Side-chain changes in a nanobody designed against a RusA family endodeoxyribonuclease

The target was a RusA family crossover junction endodeoxyribonuclease.

Target sequence: MEIETIYGQVIAKANNYQAVPGKDGQKRIIKNDRIREYEKSFCLQCKKYRGRRISGRFKLFIRVWHGSIRFDLDNALKTILDCLQMVEAITNDSLCFEIHAEKRIDQRNPRVEFGLEEINEQKNIFSQNKAI

Starting nanobody, numbered sequentially along the chain: EVKLVESGGGLVQPGGSLRLSCAASGSDQIFFLMGWYRQTPGKQRDLVADITIFGSTDYGDSVKGRFTISRDNTKNTVYLQMNSLKPEDTAVYYCYGISDDFSLYWGQGTQVTVSS

Backbone model:
Amino acid sequence: MEIETIYGQVIAKANNYQAVPGKDGQKRIIKNDRIREYEKSFCLQCKKYRGRRISGRFKLFIRVWHGSIRFDLDNALKTILDCLQMVEAITNDSLCFEIHAEKRIDQRNPRVEFGLEEINEQKNIFSQNKAI
Amino acid sequence: EVKLVESGGGLVQPGGSLRLSCAASGSDQIFFLMGWYRQTPGKQRDLVADITIFGSTDYGDSVKGRFTISRDNTKNTVYLQMNSLKPEDTAVYYCYGISDDFSLYWGQGTQVTVSS
């Protein structure tokens, strides 16, 4: 399994929409610049898995190095899966059947380290020799 | 509609050279990254080379020193000069680009065959 590192603080998607004044005095909802900048950086950095187009069920192995304890692991996972779909590492994030995730703190160098593995019956670590 | 159009593929003898081109048609978008991947049957796509809009390059280990990537930002075109070609370089070569709206585009691929 190849491991790829993407540098930068993962930005939580749920906190990145804001209302701004519109031209006609009505508010519009826009995506925050921070999530777009993270997505751009991810797209430029992701070179090993770009275009792999894993189309079957898959496992995500990930370590998230947050810059602060206040950042949640589960919100980071949503952002990363979206980014993996954007770069065509995977065809559909709904096919993620297993996540092995850790949160760590690194104030100086926030990043994610991840690998993807396509699921087949010989690779199911929780159901060895199980017939299904 | 944005299309990436590759050209320059074909059949070449070992030790020969080819120059691939890939142009974005139907778009005024800025491409922050353009480059090439290749794929052989039964294998995953592997990075060949890419180049940022500012000219920073990256190369796959197997092609470093033999291939040179360059781009013309005024034409939204990326080039791959392939020298000292080997049978192992035989693959379908895919152009790709990442635009300023972070959309990822792939070409349909061009066959490069290095006959032994």

All structures and outcomes here came from computation, and none from a laboratory assay.

The first mutant carried F102Y in CDR3, where the phenylalanine lay against target R36 and K40. Following this change, the complex showed impaired predicted binding, and the starting design remained the parent, the best design so far. The mutant could not be placed confidently on the target. Tyrosine adds only a hydroxyl, which suggested that the site tolerated extra length or polarity poorly.

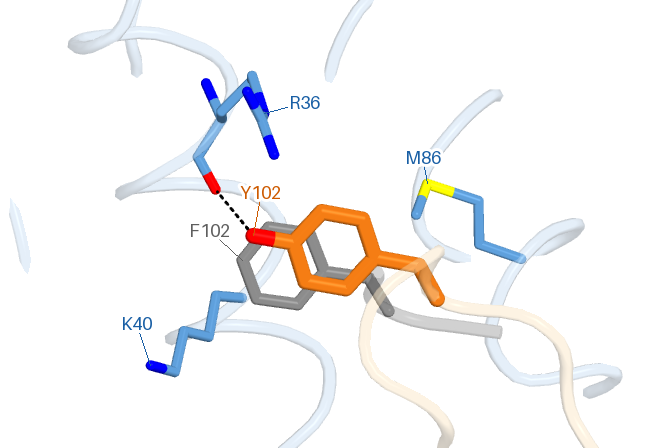
F102Y near target R36, K40 and M86, with the old side chain gray, the new one orange and target residues blue. Each close-up shows one of several predicted models, with close polar atoms joined by dashes; the text follows the consensus of the predictions, so the two can differ.

In CDR1, F32L replaced a ring that rested on target K40. Introduced into the binder, it gave an improved predicted affinity, and this mutant became the parent. The leucine made no lasting target contact, but binder F102 exchanged target R36 for L44. The smaller side chain may have let the neighboring loop settle differently.

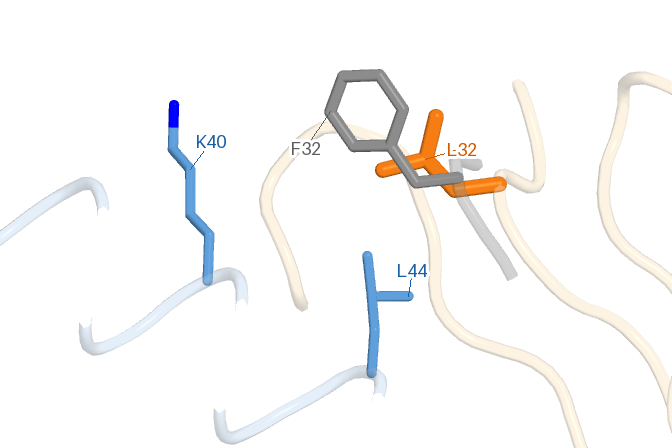
F32L beside target K40 and L44.

Next, D58W/Y96Q/F102Q was examined. Binder D58 in CDR2 had formed a salt bridge with target K47, Y96 in CDR3 had stacked against and hydrogen-bonded to target R50, and F102 had touched target K40 and L44. Predicted binding was greatly diminished, and the parent was kept. No reliable arrangement emerged. A charge pair and two aromatic contacts were removed together, so the loss could not be assigned to one change.

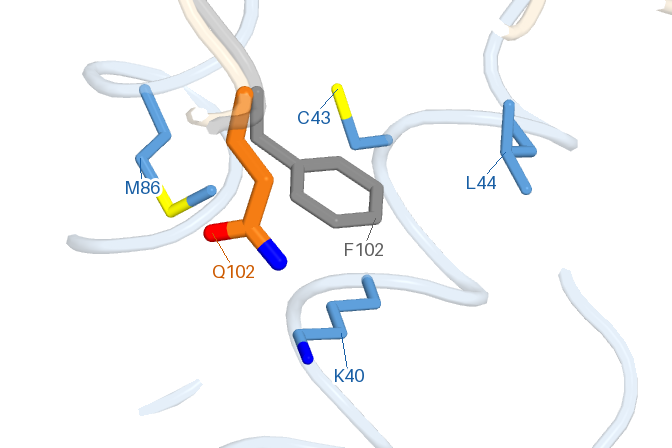
F102Q laid onto the parent's pose, with target K40, C43, L44 and M86.

L33Y/D50W/Y96S altered a CDR1 leucine touching target L44, a CDR2 aspartate paired with target K47, and the tyrosine at target R50. This mutant showed far poorer predicted binding and was set aside. Its position on the target was uncertain. Tryptophan cannot balance a lysine's charge and serine offers little surface to an arginine, so both basic residues probably lost partners.

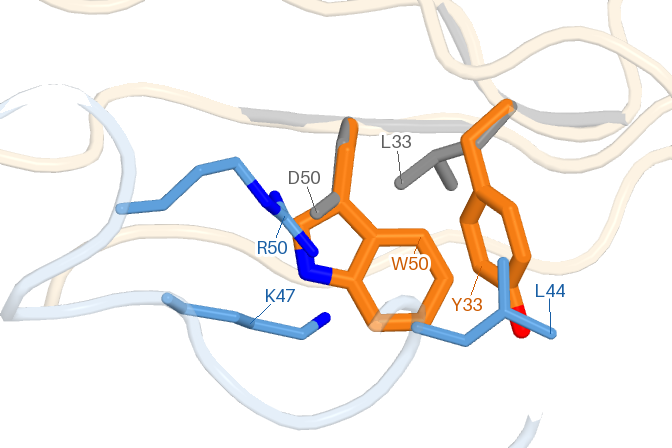
L33Y and D50W laid onto the parent's pose, with target L44, K47 and R50.

D50W/D58W/F102D replaced both aspartates paired with target K47, along with the ring lying on target K40 and L44. The predicted effect on binding was strongly detrimental, and the parent stood. The model found no convincing placement. Bulky rings in place of acids, and an acid in place of a hydrophobic contact, plausibly mismatched both parts of the site.

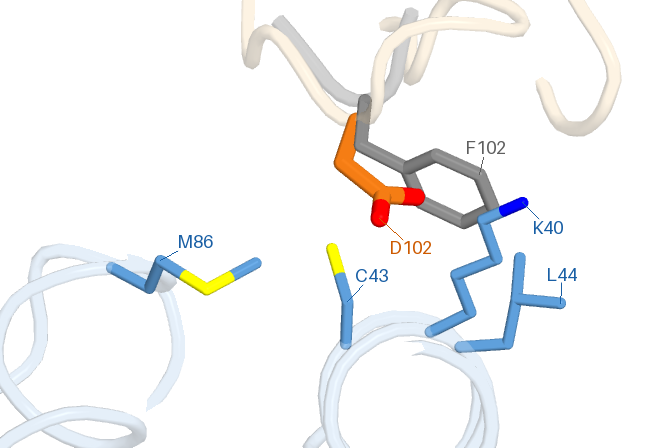
F102D laid onto the parent's pose, with target K40, C43, L44 and M86.

In Q29L/L33E/F102L, the original Q29 in CDR1 had no stable target contact, L33 touched target L44, and F102 touched target K40 and L44. Following these changes, the complex showed improved predicted binding, and all three were carried forward. L29 stayed clear of the target, E33 kept the L44 contact, and L102 lay against target R36, E39, K40 and C43, while binder W106 lost contact with target R50. Leucine may have fitted better along the helix, whose charged side chains have nonpolar stems, although no change was tested alone.

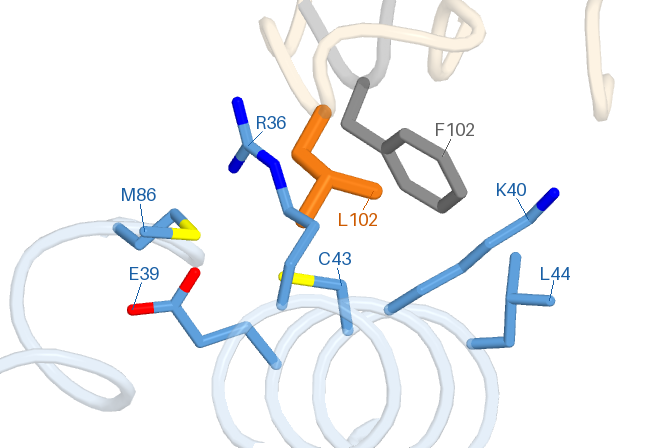
F102L among target R36, E39, K40, C43, L44 and M86.

D28N/S99T/D101S involved the binder's periphery: D28 in CDR1 and S99 in CDR3 made no persistent contact, and D101 only grazed target R36. Together the changes gave an improved predicted affinity and defined the new parent. The new residues were no more engaged than the old. Elsewhere, binder L32 met target K40, E33 gained a salt bridge to target R50, and L102 lost target C43. An indirect adjustment of the loops was a possible explanation.

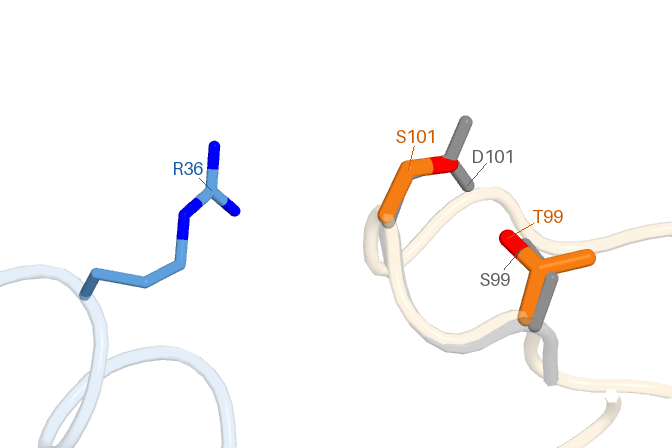
D101S and S99T, with target R36.

E33D/D50E/Y96W was then examined, each change preserving the class of side chain. Binder E33 had contacted target L44 and R50, D50 had paired with target K47, and Y96 had hydrogen-bonded to R50. Predicted binding was sharply diminished, and the changes were dropped. D33 still touched L44 but lost the salt bridge, and W96 lay against R50 without a hydrogen bond. E50 bridged both K47 and R50, and binder L32 gained target L44, yet these did not compensate. Reach and geometry seemed to matter as well as chemical class.

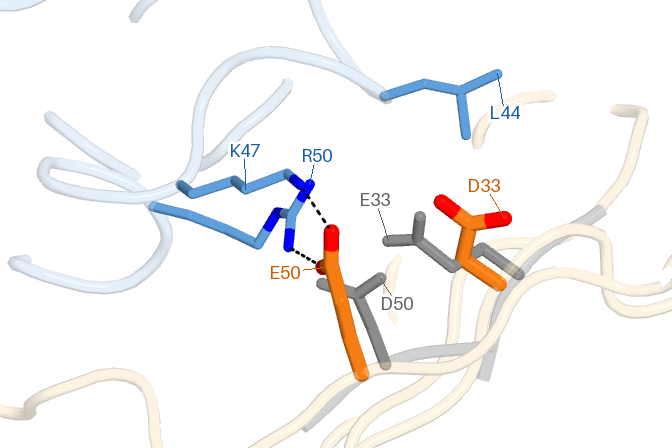
D50E and E33D, with target L44, K47 and R50.

L102Q/L104N replaced two CDR3 leucines, the first lying on target R36, E39, K40 and M86, the second on target R50, V87 and E88. The mutant showed much poorer predicted binding and was not retained. It had no well-defined binding geometry. Amides are close to leucine in size, so the likely cost was placing polar groups against the nonpolar surface around target M86 and V87.

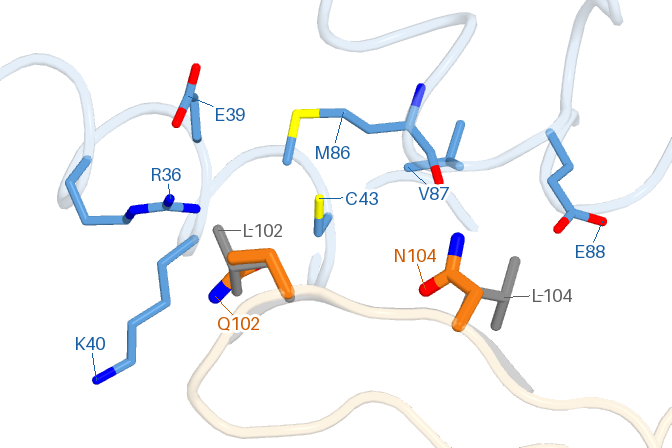
L102Q and L104N laid onto the parent's pose, with target R36, E39, K40, C43, M86, V87 and E88.

L32Y/D58T/Y96K changed the binder residues facing target K40, K47 and R50, respectively. Its effect on predicted binding was severely detrimental, leaving the parent in place. The complex could not be modelled with confidence. Threonine removed a salt bridge, lysine would have put positive charge beside R50, and tyrosine restored a ring where leucine had been preferred to phenylalanine. Any of these could have contributed.

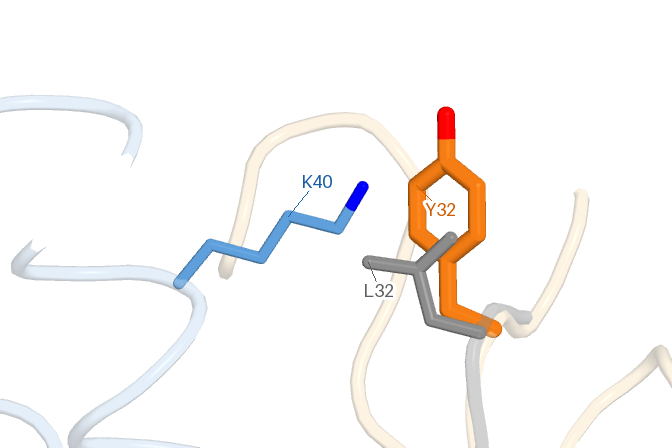
L32Y laid onto the parent's pose, with target K40.

F31I changed a single CDR1 residue that had no regular contact with the target. Following it, the complex showed greatly impaired predicted binding, and F31 was kept. Isoleucine made no such contact either, so the contacts did not explain the result. The ring may have supported the loop that presents binder L32 and E33.

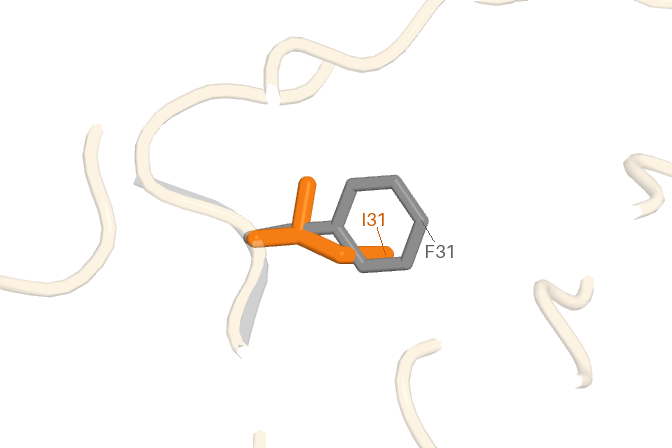
F31I, with no target residue close enough to be drawn.

Y96W/L102D/L104Y altered the tyrosine at target R50 and the two leucines covering the target's R36–K40 stretch and M86–E88. Introduced together, the changes gave a heavily compromised predicted affinity and were discarded. No dependable pose was obtained. An aspartate near target E39 and M86 may have been unfavorable, and the larger side chains at 96 and 104 may have crowded R50.

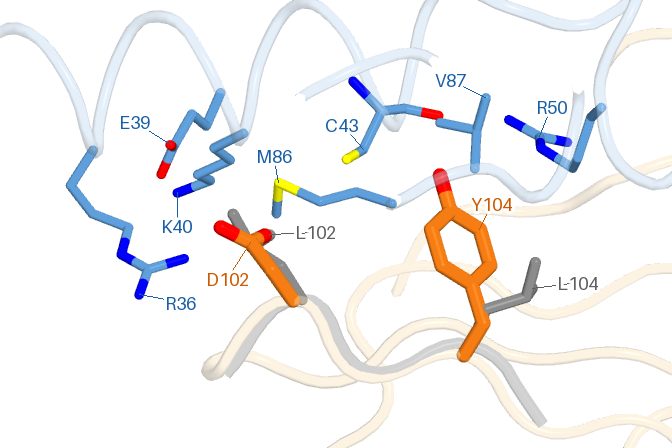
L104Y and L102D laid onto the parent's pose, with target R36, E39, K40, C43, R50, M86 and V87.

D58E/Y96E/L102F was examined next, changing the aspartate paired with target K47, the tyrosine on target R50 and the leucine on the target helix. Predicted binding was greatly diminished, and the parent was unchanged. The binder's placement was unresolved. Phenylalanine at 102 had been compatible with earlier parents, which directed suspicion toward the other two changes. An acid at 96, although complementary to arginine in charge, may have been a poor substitute for a ring.

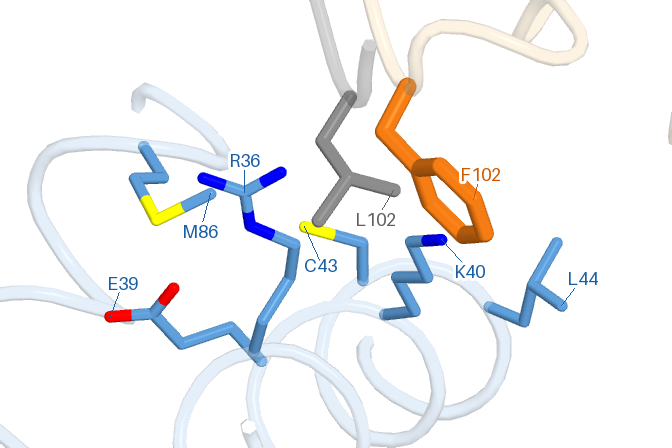
L102F among target R36, E39, K40, C43, L44 and M86.

F54D/S103N changed one residue in CDR2 and one in CDR3, neither in sustained contact with the target. The mutant showed better predicted binding and became the parent. The new residues also stayed off the target, leaving the gain unexplained by contacts. Removing a possibly exposed ring, or adding negative charge to a binder facing a basic surface, might have helped.

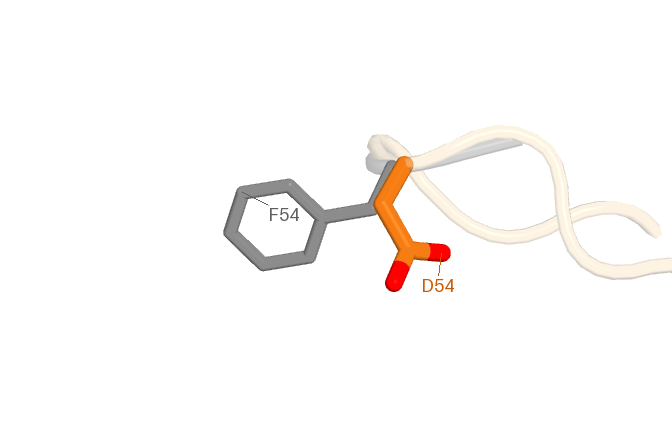
F54D, with no target residue close enough to be drawn.

D50Q/D58W/I98D replaced both acidic partners of target K47 and a CDR3 isoleucine that lightly brushed target C43, L44 and R50. The predicted effect on binding was highly detrimental, and the mutant was not carried forward. No trustworthy arrangement was found. Glutamine can form hydrogen bonds but carries no charge, so K47 probably went uncompensated, while D98 would have brought an acid toward a nonpolar patch.

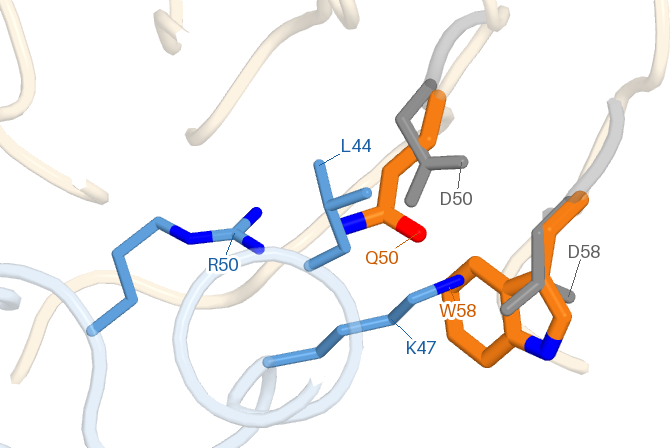
D50Q and D58W laid onto the parent's pose, with target L44, K47 and R50.

In D50P/Y96G/S101M, binder D50 had paired with target K47, Y96 had held target R50, and the backbone of S101 had hydrogen-bonded to target R36. Following these changes, the complex showed severely impaired predicted binding, and the parent was retained. M101 preserved the backbone bond, but P50 merely touched K47 and G96 lost the target. Binder Y37 also lost its bond to the K47 backbone, D58 its salt bridge, and L104 its contact with R50. The interactions around the two basic residues appeared to depend on one another.

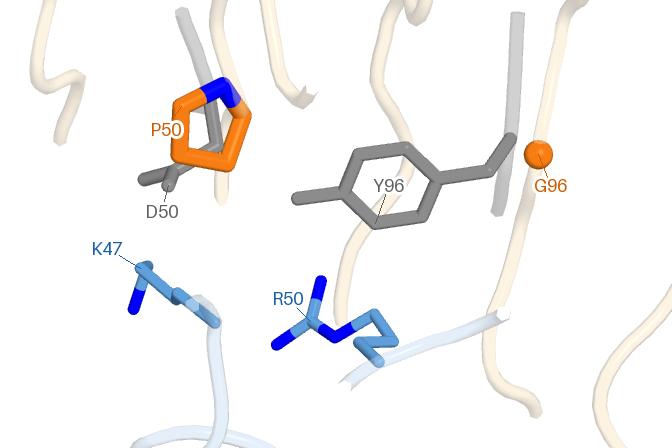
D50P and Y96G, with target K47 and R50.

E33Y/L102Q/L104V changed the glutamate that contacted target L44 and R50 and the two leucines adjoining target M86 and V87. These changes gave a greatly compromised predicted affinity and were not adopted. The model could not settle on a binding mode. Tyrosine forfeited the charge pair, glutamine added polarity, and valine may have been too short to replace leucine, but their contributions were inseparable.

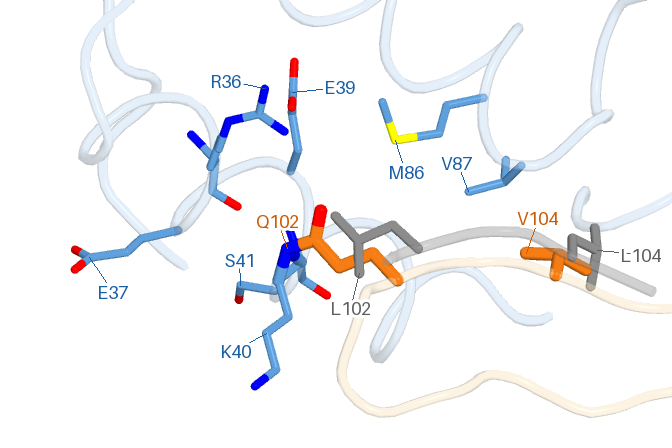
L102Q and L104V, with target R36, E37, E39, K40, S41, M86 and V87.

The best design overall was the parent established by F54D/S103N. It carried D28N/Q29L/F32L/L33E/F54D/S99T/D101S/F102L/S103N, had a confidently modelled interface, and was predicted to bind far better than the starting design.

Final nanobody sequence: EVKLVESGGGLVQPGGSLRLSCAASGSNLIFLEMGWYRQTPGKQRDLVADITIDGSTDYGDSVKGRFTISRDNTKNTVYLQMNSLKPEDTAVYYCYGITDSLNLYWGQGTQVTVSS

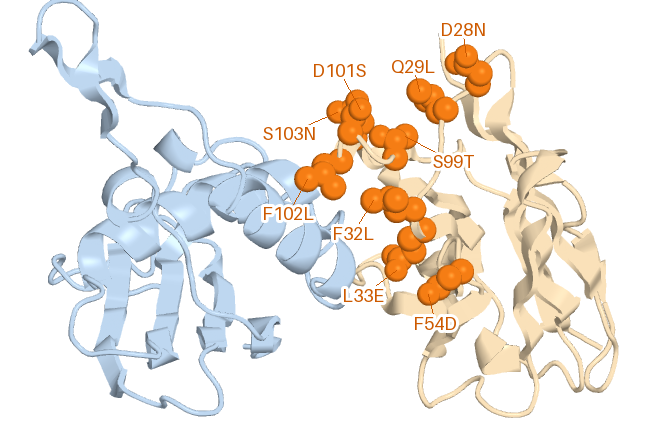
The whole final complex, with the target pale blue, the binder pale orange and side chains that differ from the start as orange spheres.

The predictions favored a binder organized around target K47 and R50. K47 took salt bridges from binder D50 and D58, a nonpolar contact from L47, and a backbone hydrogen bond from Y37. R50 was held by the rings and hydrogen bonds of binder Y37 and Y96 and by E33, a glutamate long enough to reach it while touching target L44. Framework residues Q44 and W106, never varied, extended the interface to target G51, R52 and E88.

Beside this charged center, the predictions favored medium-sized aliphatic side chains: binder L32 at target K40, L102 along the target helix and M86, and L104 at target V87. They disfavored tyrosine at 102 and isoleucine in place of F31, each tested alone. Every mutant that replaced D50, D58, Y96 or L104, or put glutamine or aspartate at 102, also fared much worse, although always with other changes present. The modelled preference was therefore to preserve the acids, tyrosines and leucines of the interface, to avoid bulky rings in place of its acids, and to seek further gains through modest changes in the surrounding loops.